Fitting a minibinder to a charged and aromatic surface of RhlB

A surface that mixes exposed aromatic rings with charged side chains poses two chemical problems at once. The rings need a close nonpolar covering, while the neighbouring arginines and glutamates need either water or a polar partner. Such a site, largely helical, on the bacterial ATP-dependent RNA helicase RhlB was the target for a minibinder of 71 residues. All structures and binding outcomes described here came from computation, and none from experiment.

The target sequence was: MSKTHLTEQKFSDFALHPKVVEALDTKGFQYCTPIQALALPFTLSGRDVAGQAQTGTGKTMAFLTSTFHHLLSHPAAEGRQVNQPRALILAPTRELAVQIHADAEPLTASTGLKLGLAYGGDGYDKQLKVLEQGVDILVATTGRLIDYAKQNHVNLGAIQVMVLDEADRMFDLGFIKDIRWLFRRMPPATQRLSMLFSATLSYRVRELAFEHMNSAEYVEVEPEQKTGHRIQEELFYPSNEEKMRLVADPAGRRVARSRHYFRQHQAPL

The starting binder sequence was: MDSEVREMARAYIKENGFEPKDPRDFETRVKFLRYFIAKGASPEELAQLAKIQIEYLKEEQEYREEQRRRR

Predicted starting complex, target first:
């Protein structure tokens, strides 16, 4: 019996597209992790989310479920061309992009949505050949994607879903200018679903979310410590930025939600 | 009402030495401050966020000027 970090919230409790339900059932996903339970009510309603979550929290399945559901529930842009993906998922490293793509593959069989992958270091022509056939969801690192976009191998003008994964790492790796370059080539934030996940919601991450997302809902899942008694929450906090503690919890509460109207998960206090 | 947020926005522009060329950049700063105030940001947090936003807007102005020179 699994004792991993699952809630009592089932995926079946949401109004997910039937083909997404089929894919989740096939892979045995029944219960949500905390970040999935917090984020899905917003993203499945078409509302942007900025989530504070660590590795191993299920954040990847949160944004993949949201992405597949959104694309199946909304038609592609009229006049969409073969080089125009409908969703872009940005990752800070090749390794994470490859992992996200692998995690997304089980969702393709029932949904019929096509995946692409773009990262640097190798595989330029191989990755390009897949994109030329047309993809719905592109998982990418910034450098290779910008190269393809500058050469018109990919065009971001039809993006309906945008995911920025591990945003704090993208700042640390110096990719912020690349990210803003890419955002300038997408539809305005009011015309797409945008999701951001970061280990910390630093001032820089919050500013990025303001500029490029549509009034994002902020959700937090605190990192769990190893078993034993809890020693001050900060002793092993992996996103230990002093600014982040002040900004992420300005009222001493753990909830960063902006709206009282989402009755499932939020109280304004 | 609204005038306190606008005075705050003007003060941050002056403090950080930014002269917006697009009048809409000032309105964006007002919206930015309102947004984070509604989320419960302290005055210290607002000052740090405003500094970061102004650095972004400076970079945006430089980008637009560079694009014009390339054409």
């Amino acid at each position: 019996m699994s004792k991993t970090h699952l809630t009592e919230q089932k995926f079946s409790d949401f109004a997910l597209h039937p083909k997404v339900v089929e894919a989740l059932d096939t892979k045995g996903f029944q219960y949500c992790t905390p970040i999935q339970a917090l984020a899905l009510p917003f993203t499945l309603s078409g509302r942007d989310v900025a989530g504070q979550a660590q590795t191993g929290t299920g954040k990847t399945m949160a944004f993949l479920t949201s992405t597949f559901h959104h694309l199946l529930s909304h038609p592609a842009a009229e006049g969409r061309q073969v080089n125009q993906p409908r969703a872009l998922i940005l990752a800070p490293t090749r390794e994470l992009a490859v992992q996200i793509h692998a995690d997304a593959e089980p969702l393709t069989a029932s949904t019929g949505l096509k995946l692409g992958l773009a990262y640097g270091g190798d595989g330029y022509d191989k990755q390009l050949k897949v994109l030329e056939q047309g993809v719905d969801i592109l998982v990418a690192t910034t450098g290779r994607l910008i190269d393809y976009a500058k050469q018109n191998h990919v065009n971001l003008g039809a993006i309906q879903v945008m995911v920025l994964d591990e945003a704090d790492r993208m700042f640390d790796l110096g990719f912020i200018k690349d990210i803003r370059w890419l955002f300038r080539r997408m539809p305005p934030a009011t015309q797409r679903l945008s999701m951001l996940f970061s280990a910390t919601l630093s001032y820089r991450v919050r500013e990025l979310a303001f500029e490029h997302m549509n009034s994002a809902e902020y959700v937090e899942v605190e990192p769990e410590q190893k078993t034993g008694h809890r020693i001050q929450e900060e002793l092993f906090y992996p996103s230990n930025e002093e600014k982040m503690r002040l900004v992420a919890d300005p009222a001493g509460r753990r909830v960063a939600r902006s709206r009282h109207y989402f009755r499932q998960h939020q109280a304004p206090l | 009402m609204d005038s306190e947020v606008r005075e705050m926005a003007r003060a941050y522009i002056k403090e950080n030495g930014f002269e917006p060329k697009d009048p809409r950049d000032f309105e964006t700063r007002v919206k930015f401050l309102r947004y984070f105030i509604a989320k419960g940001a302290s005055p210290e947090e607002l000052a740090q966020l405003a500094k970061i936003q102004i650095e972004y807007l400076k970079e945006e102005q430089e980008y637009r000027e560079e694009q014009r020179r390339r054409r």

In the starting model, the binder engaged the target through its second and third helices. From helix 2, Phe32, Tyr35 and Phe36 gathered around target Phe210, and Lys39 lay against target Tyr218. From helix 3, Glu45, Gln48, Leu49 and Ile52 covered target Tyr203. Further along, binder Gln53 and Tyr56 met target Glu211, and binder Glu60 formed a salt bridge with target Arg184. Each variant was built on, and compared with, the best design so far, called the reference.

When K31P was introduced, predicted binding became far looser. Binder Lys31, in helix 2, had only grazed target Phe210, yet the variant could not be placed on the target with confidence. Proline lacks the amide hydrogen needed for helical hydrogen bonding, so it probably distorted the helix that presents the binder's aromatic cluster.

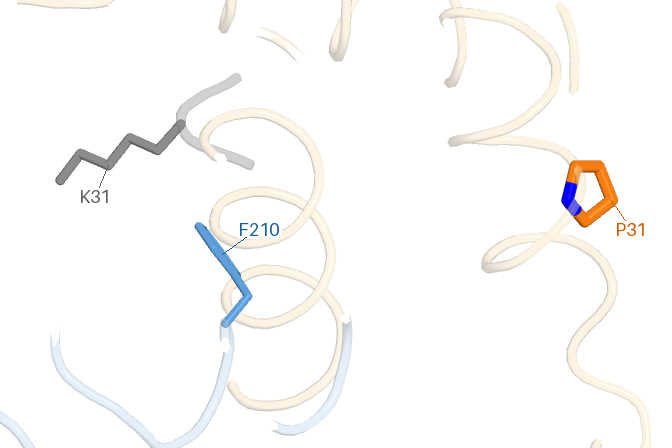
K31P is laid onto the earlier pose beside target Phe210, with the old side chain in gray, the new one in orange and target residues in blue. These views use one predicted model apiece and draw its polar contacts as dashes; the discussion ignores those that don't recur across predictions.

T28H strengthened predicted binding to the target. Binder Thr28, also in helix 2, had made only marginal contact with target Phe210 and Glu211, whereas histidine rested against both and hydrogen-bonded to Glu211. An imidazole plausibly suits this boundary because it offers a flat face to the ring and a donor to the carboxylate. The pose also shifted, so that binder Glu55 gained a salt bridge with target Arg204 and binder Tyr35 lost its hydrogen bond to the backbone of target Ala216. This variant became the reference.

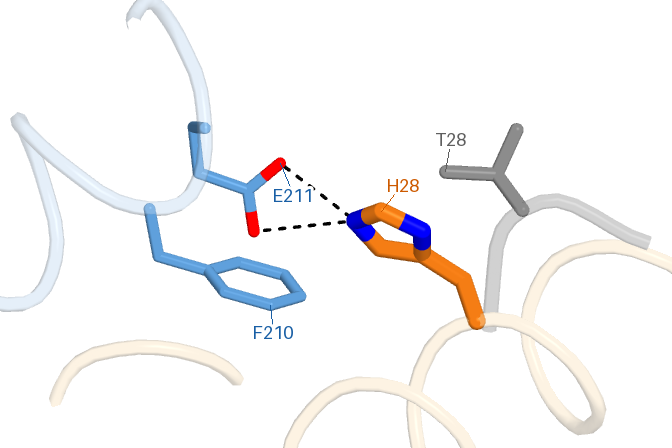
T28H is shown with target Phe210 and Glu211.

Once F36Y was made, the modelled interaction was weakened. Binder Phe36 in helix 2 had packed against target Arg206 and Phe210. In a shifted pose, tyrosine instead hydrogen-bonded to the Arg206 backbone and to target Tyr218, while binder Lys31 settled against Phe210. The new hydrogen bonds apparently did not repay the loss of the original packing, and phenylalanine was retained.

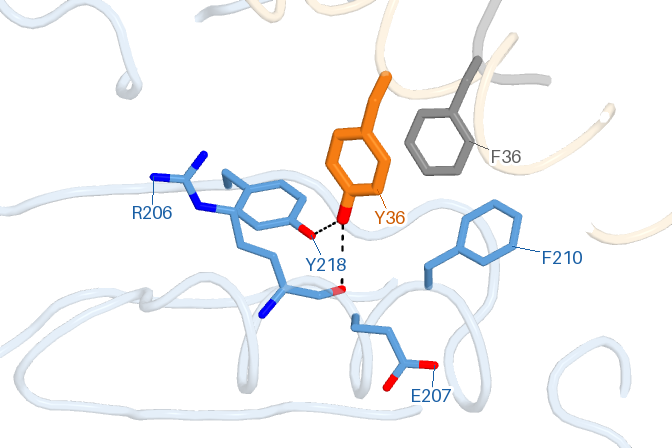
F36Y is shown with target Arg206, Glu207, Phe210 and Tyr218.

The effect of Y12Q was to raise predicted affinity. Position 12 lies in binder helix 1, and neither tyrosine nor glutamine made steady contact with the target. The pose moved and the salt bridge from binder Glu55 to target Arg204 disappeared, so the contacts did not explain the gain, although an indirect effect on the binder's fold was possible. Y12Q joined T28H in the reference.

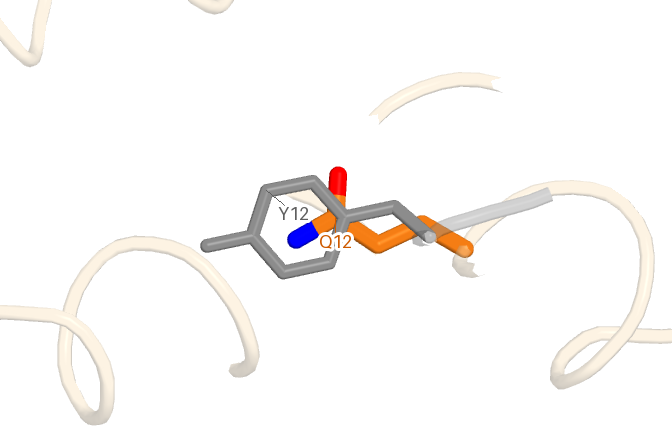
Y12Q is shown, with no target residue close enough to be drawn.

Engineered into the reference, Q53H loosened predicted binding severely. Binder Gln53 in helix 3 had lain against target Glu207 and hydrogen-bonded to Glu211, and the variant had no reliable bound pose. In this background, the rigid ring may have been unable to reproduce the reach of the flexible amide. The mutation was not kept.

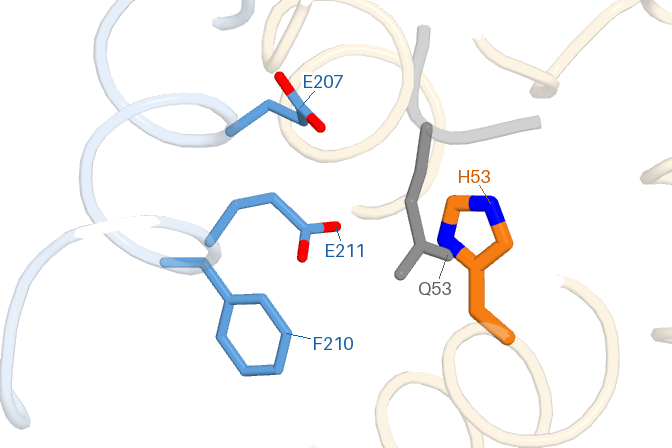
Q53H is laid onto the earlier pose near target Glu207, Phe210 and Glu211.

For Y35I together with G40T, the prediction was much weaker binding. Binder Tyr35 had rested on target Phe210, while Gly40 sat in a binder loop with no steady target contact. No dependable pose emerged. A β-branched side chain can strain a helix, and a loop glycine often adopts backbone angles that threonine cannot, so either mutation or both could have been responsible. Neither was kept.

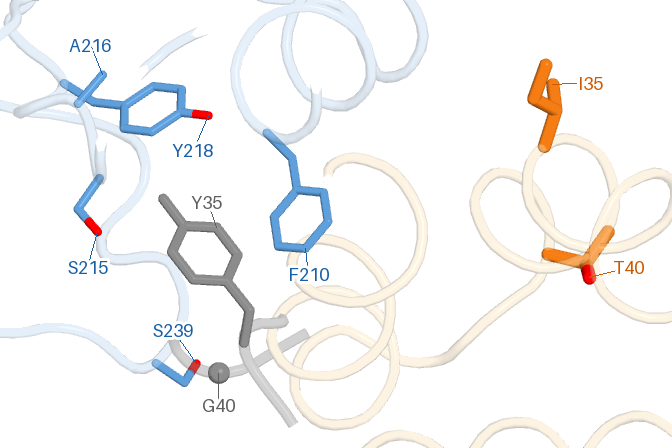
Y35I and G40T are laid onto the earlier pose near target Phe210, Ser215, Ala216, Tyr218 and Ser239.

When Y63E was introduced, predicted binding held about steady. Binder Tyr63, late in helix 3, had packed against target Arg184. Glutamate might have paired with that arginine, but the pose shifted and it made no lasting contact. The tyrosine's peripheral contact therefore seemed to contribute little, and the reference stood.

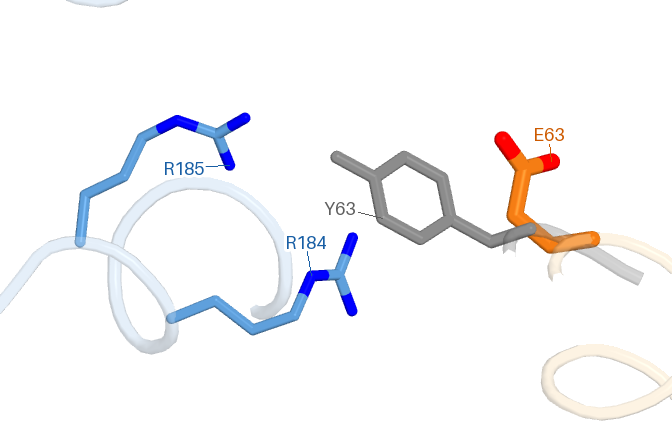
Y63E is shown with target Arg184 and Arg185.

N16H left predicted binding essentially unchanged. Neither asparagine nor histidine at this position in binder helix 1 engaged the target steadily, consistent with a polar exchange away from the interface. It was not carried forward.

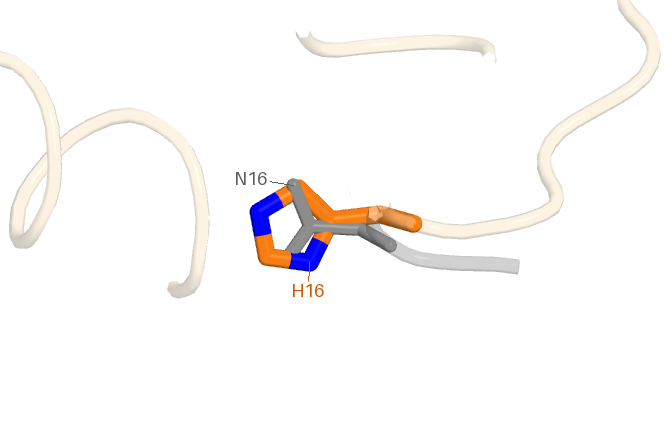
N16H is shown, with no target residue near enough to appear.

Once Y35A was made, the modelled interaction was preserved at about the level of the reference. In a shifted pose, binder Ala35 still touched target Phe210, as tyrosine had, which suggested that a small, helix-favouring side chain sufficed there. Loss of the ring alone was thus unlikely to explain the result for Y35I with G40T, though isoleucine's branching and the loop mutation both remained candidates. Tyr35 stayed in the reference.

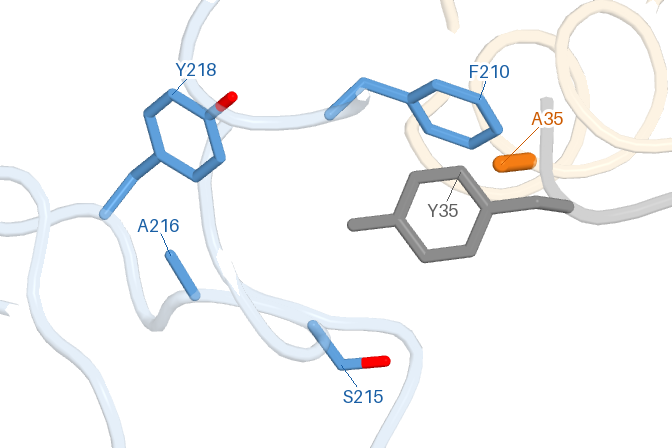
Y35A is shown with target Phe210, Ser215, Ala216 and Tyr218.

The effect of F36L was to lower predicted affinity sharply. Binder Leu36 gave up phenylalanine's contacts with target Arg206 and Phe210 and lay against target Tyr203 instead. As the pose moved, binder Tyr35 lost Phe210, and binder Gln48 and Ile52 lost Tyr203. Hydrophobicity alone was evidently insufficient, and the flat ring may have helped hold both helices in register. The variant was set aside.

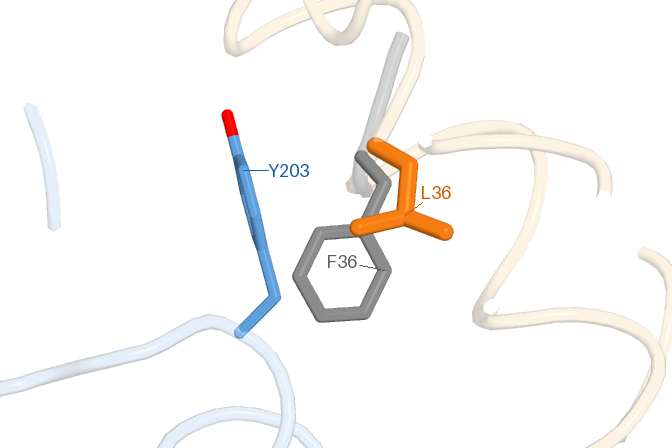
F36L is shown near target Tyr203, with the old binder laid onto the new pose.

Engineered into the reference, F36A greatly loosened predicted binding. The pose shifted, and binder Ala36 reached neither target Arg206 nor Phe210, nor held any other target residue. Tyrosine, leucine and alanine had all lost the same packing, which pointed to a need for the size and shape of an unsubstituted phenyl ring. Phe36 was again retained.

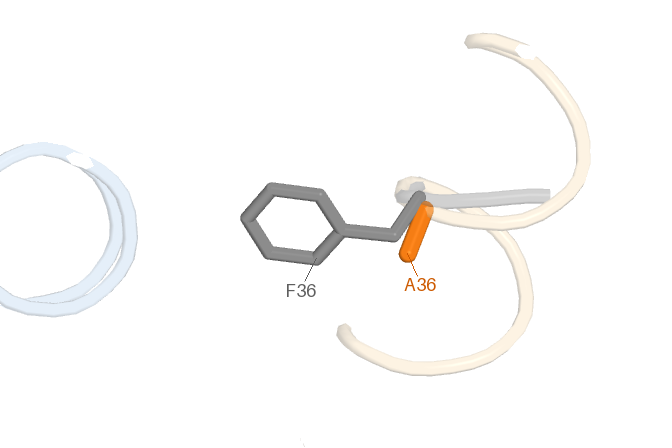
F36A is shown with the old binder laid onto the new pose and no target residue within drawing distance.

For E45R, the prediction was far weaker binding. In the reference, binder Glu45 in helix 3 both packed against and hydrogen-bonded to target Tyr203, but with arginine no convincing pose was found. Arginine is longer, oppositely charged and unable to accept a hydrogen bond from the tyrosine hydroxyl, any of which could have mattered. The reference was unchanged.

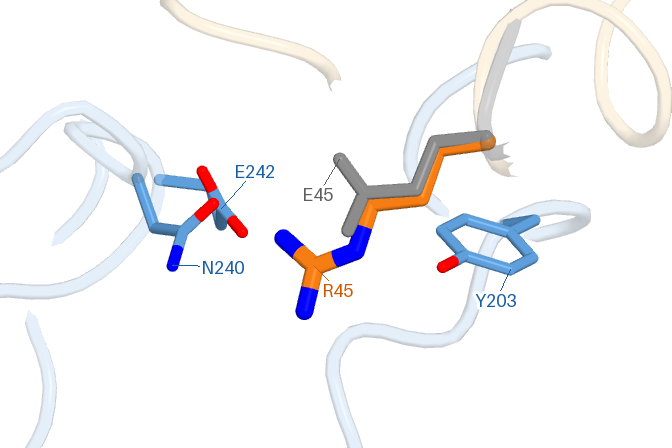
E45R is laid onto the earlier pose near target Tyr203, Asn240 and Glu242.

When G40S and E45I were introduced together, predicted binding was much looser, and the variant could not be docked with any certainty. Isoleucine removed the carboxylate that had engaged target Tyr203, while serine replaced the binder's noncontacting loop glycine. Each position had already been altered in a poorly performing variant, so the loss could not be assigned to either. Both mutations were dropped.

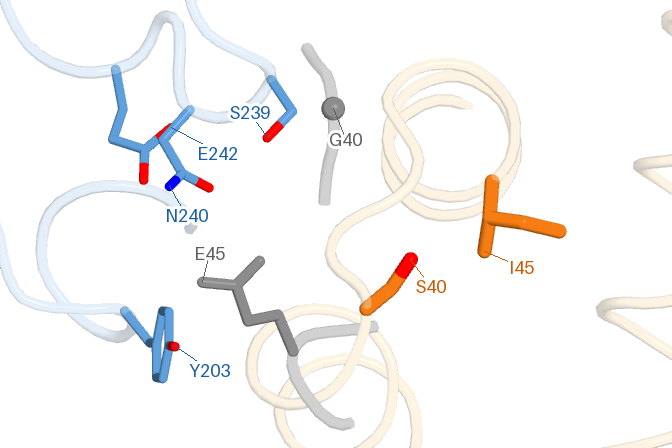
E45I and G40S are laid onto the earlier pose near target Tyr203, Ser239, Asn240 and Glu242.

I52V combined with E59D strengthened predicted binding. Both shortened a side chain in binder helix 3. Val52 kept isoleucine's contacts with target Tyr203, Arg204 and Glu207, while Asp59 lost glutamate's faint contact with target Lys177. The pose shifted and binder Tyr56 gained packing against Glu207. The helix may have seated more comfortably, but neither mutation was tested alone. Both entered the reference.

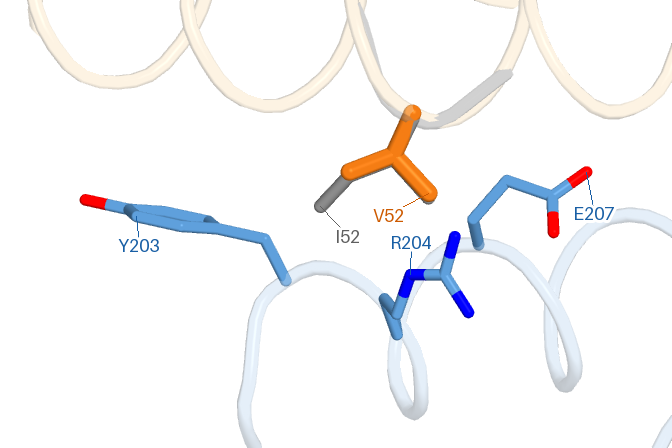
I52V is shown with target Tyr203, Arg204 and Glu207, the old binder being laid onto the new pose.

Once D2E was made, the modelled interaction remained about as strong as before. This exchange at the start of binder helix 1 conserved the charge, and although the pose moved, neither residue had steady contact with the target. It was not adopted.

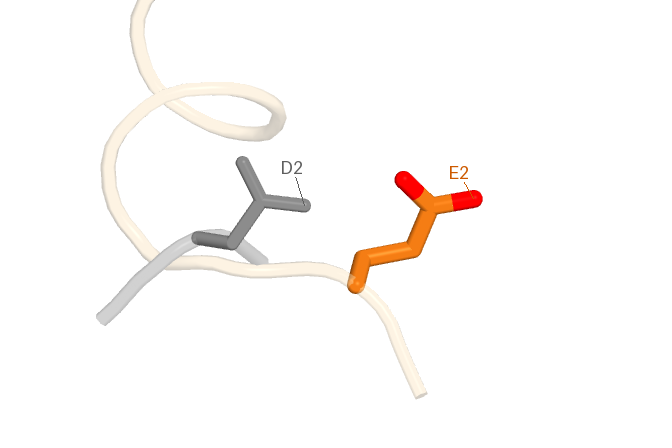
D2E is shown with the old binder laid onto the new pose and no target residue close enough to draw.

The effect of Q53H paired with R70G was to keep predicted affinity about the same. Binder His53 still lay against target Glu207 but lacked glutamine's hydrogen bond to Glu211, and in the shifted pose binder His28 lost its packing on target Phe210. Position 70, at the end of helix 3, had no steady target contact in either form. The contrast with Q53H alone could have arisen from R70G or from the intervening I52V and E59D, and it showed that the hydrogen bond was not always essential. The reference was retained.

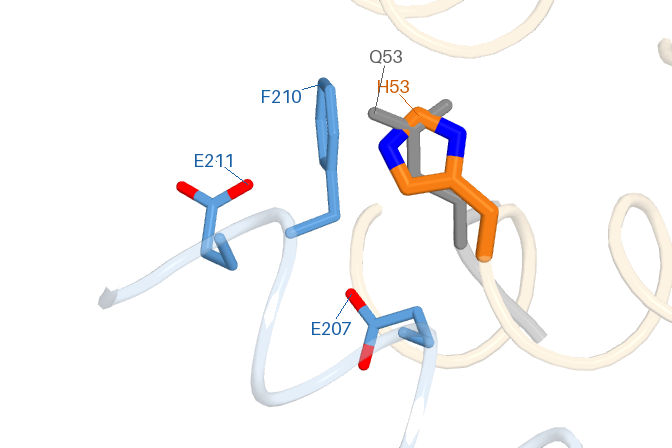
Q53H is shown with target Glu207, Phe210 and Glu211.

The best design overall therefore carried Y12Q, T28H, I52V and E59D. It was predicted to bind far better than the starting design, and its interface was modelled with confidence.

Its sequence was: MDSEVREMARAQIKENGFEPKDPRDFEHRVKFLRYFIAKGASPEELAQLAKVQIEYLKDEQEYREEQRRRR

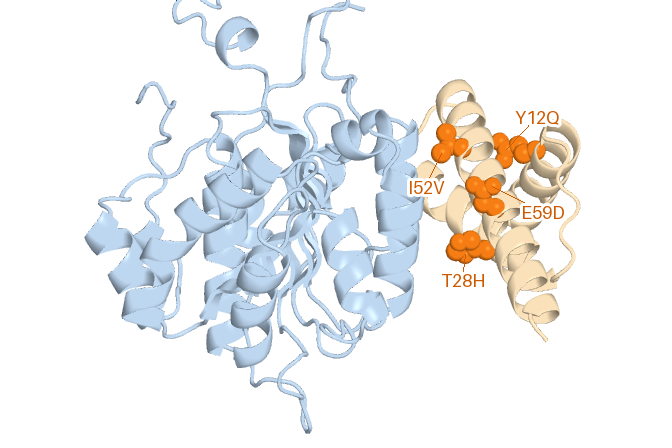
The final complex is shown with the target in pale blue, the binder in pale orange and the side chains that differ from the start as orange spheres.

Taken together, the predictions favoured a binder that covered both target Phe210 and target Tyr203 while supplying polar partners at their edges. Around Phe210, they favoured phenylalanine at binder position 36 and histidine at 28, where it could also bond to target Glu211. Position 35 accepted tyrosine or alanine. Around Tyr203, they favoured glutamate at binder position 45 and a compact hydrophobic residue at 52, with valine tested only alongside Asp59. Glutamine was the more dependable residue at 53. Binder Phe32, Lys39, Gln48, Leu49, Tyr56 and Glu60 also formed part of the interface but were never varied, while Tyr63 appeared dispensable. Away from the target, glutamine was preferred to tyrosine at 12 for reasons that remained unclear.

The predictions argued against proline within helix 2, against adding a hydroxyl to Phe36 or reducing its size, and against arginine at 45. They also suggested caution in replacing loop Gly40, although its role was never isolated.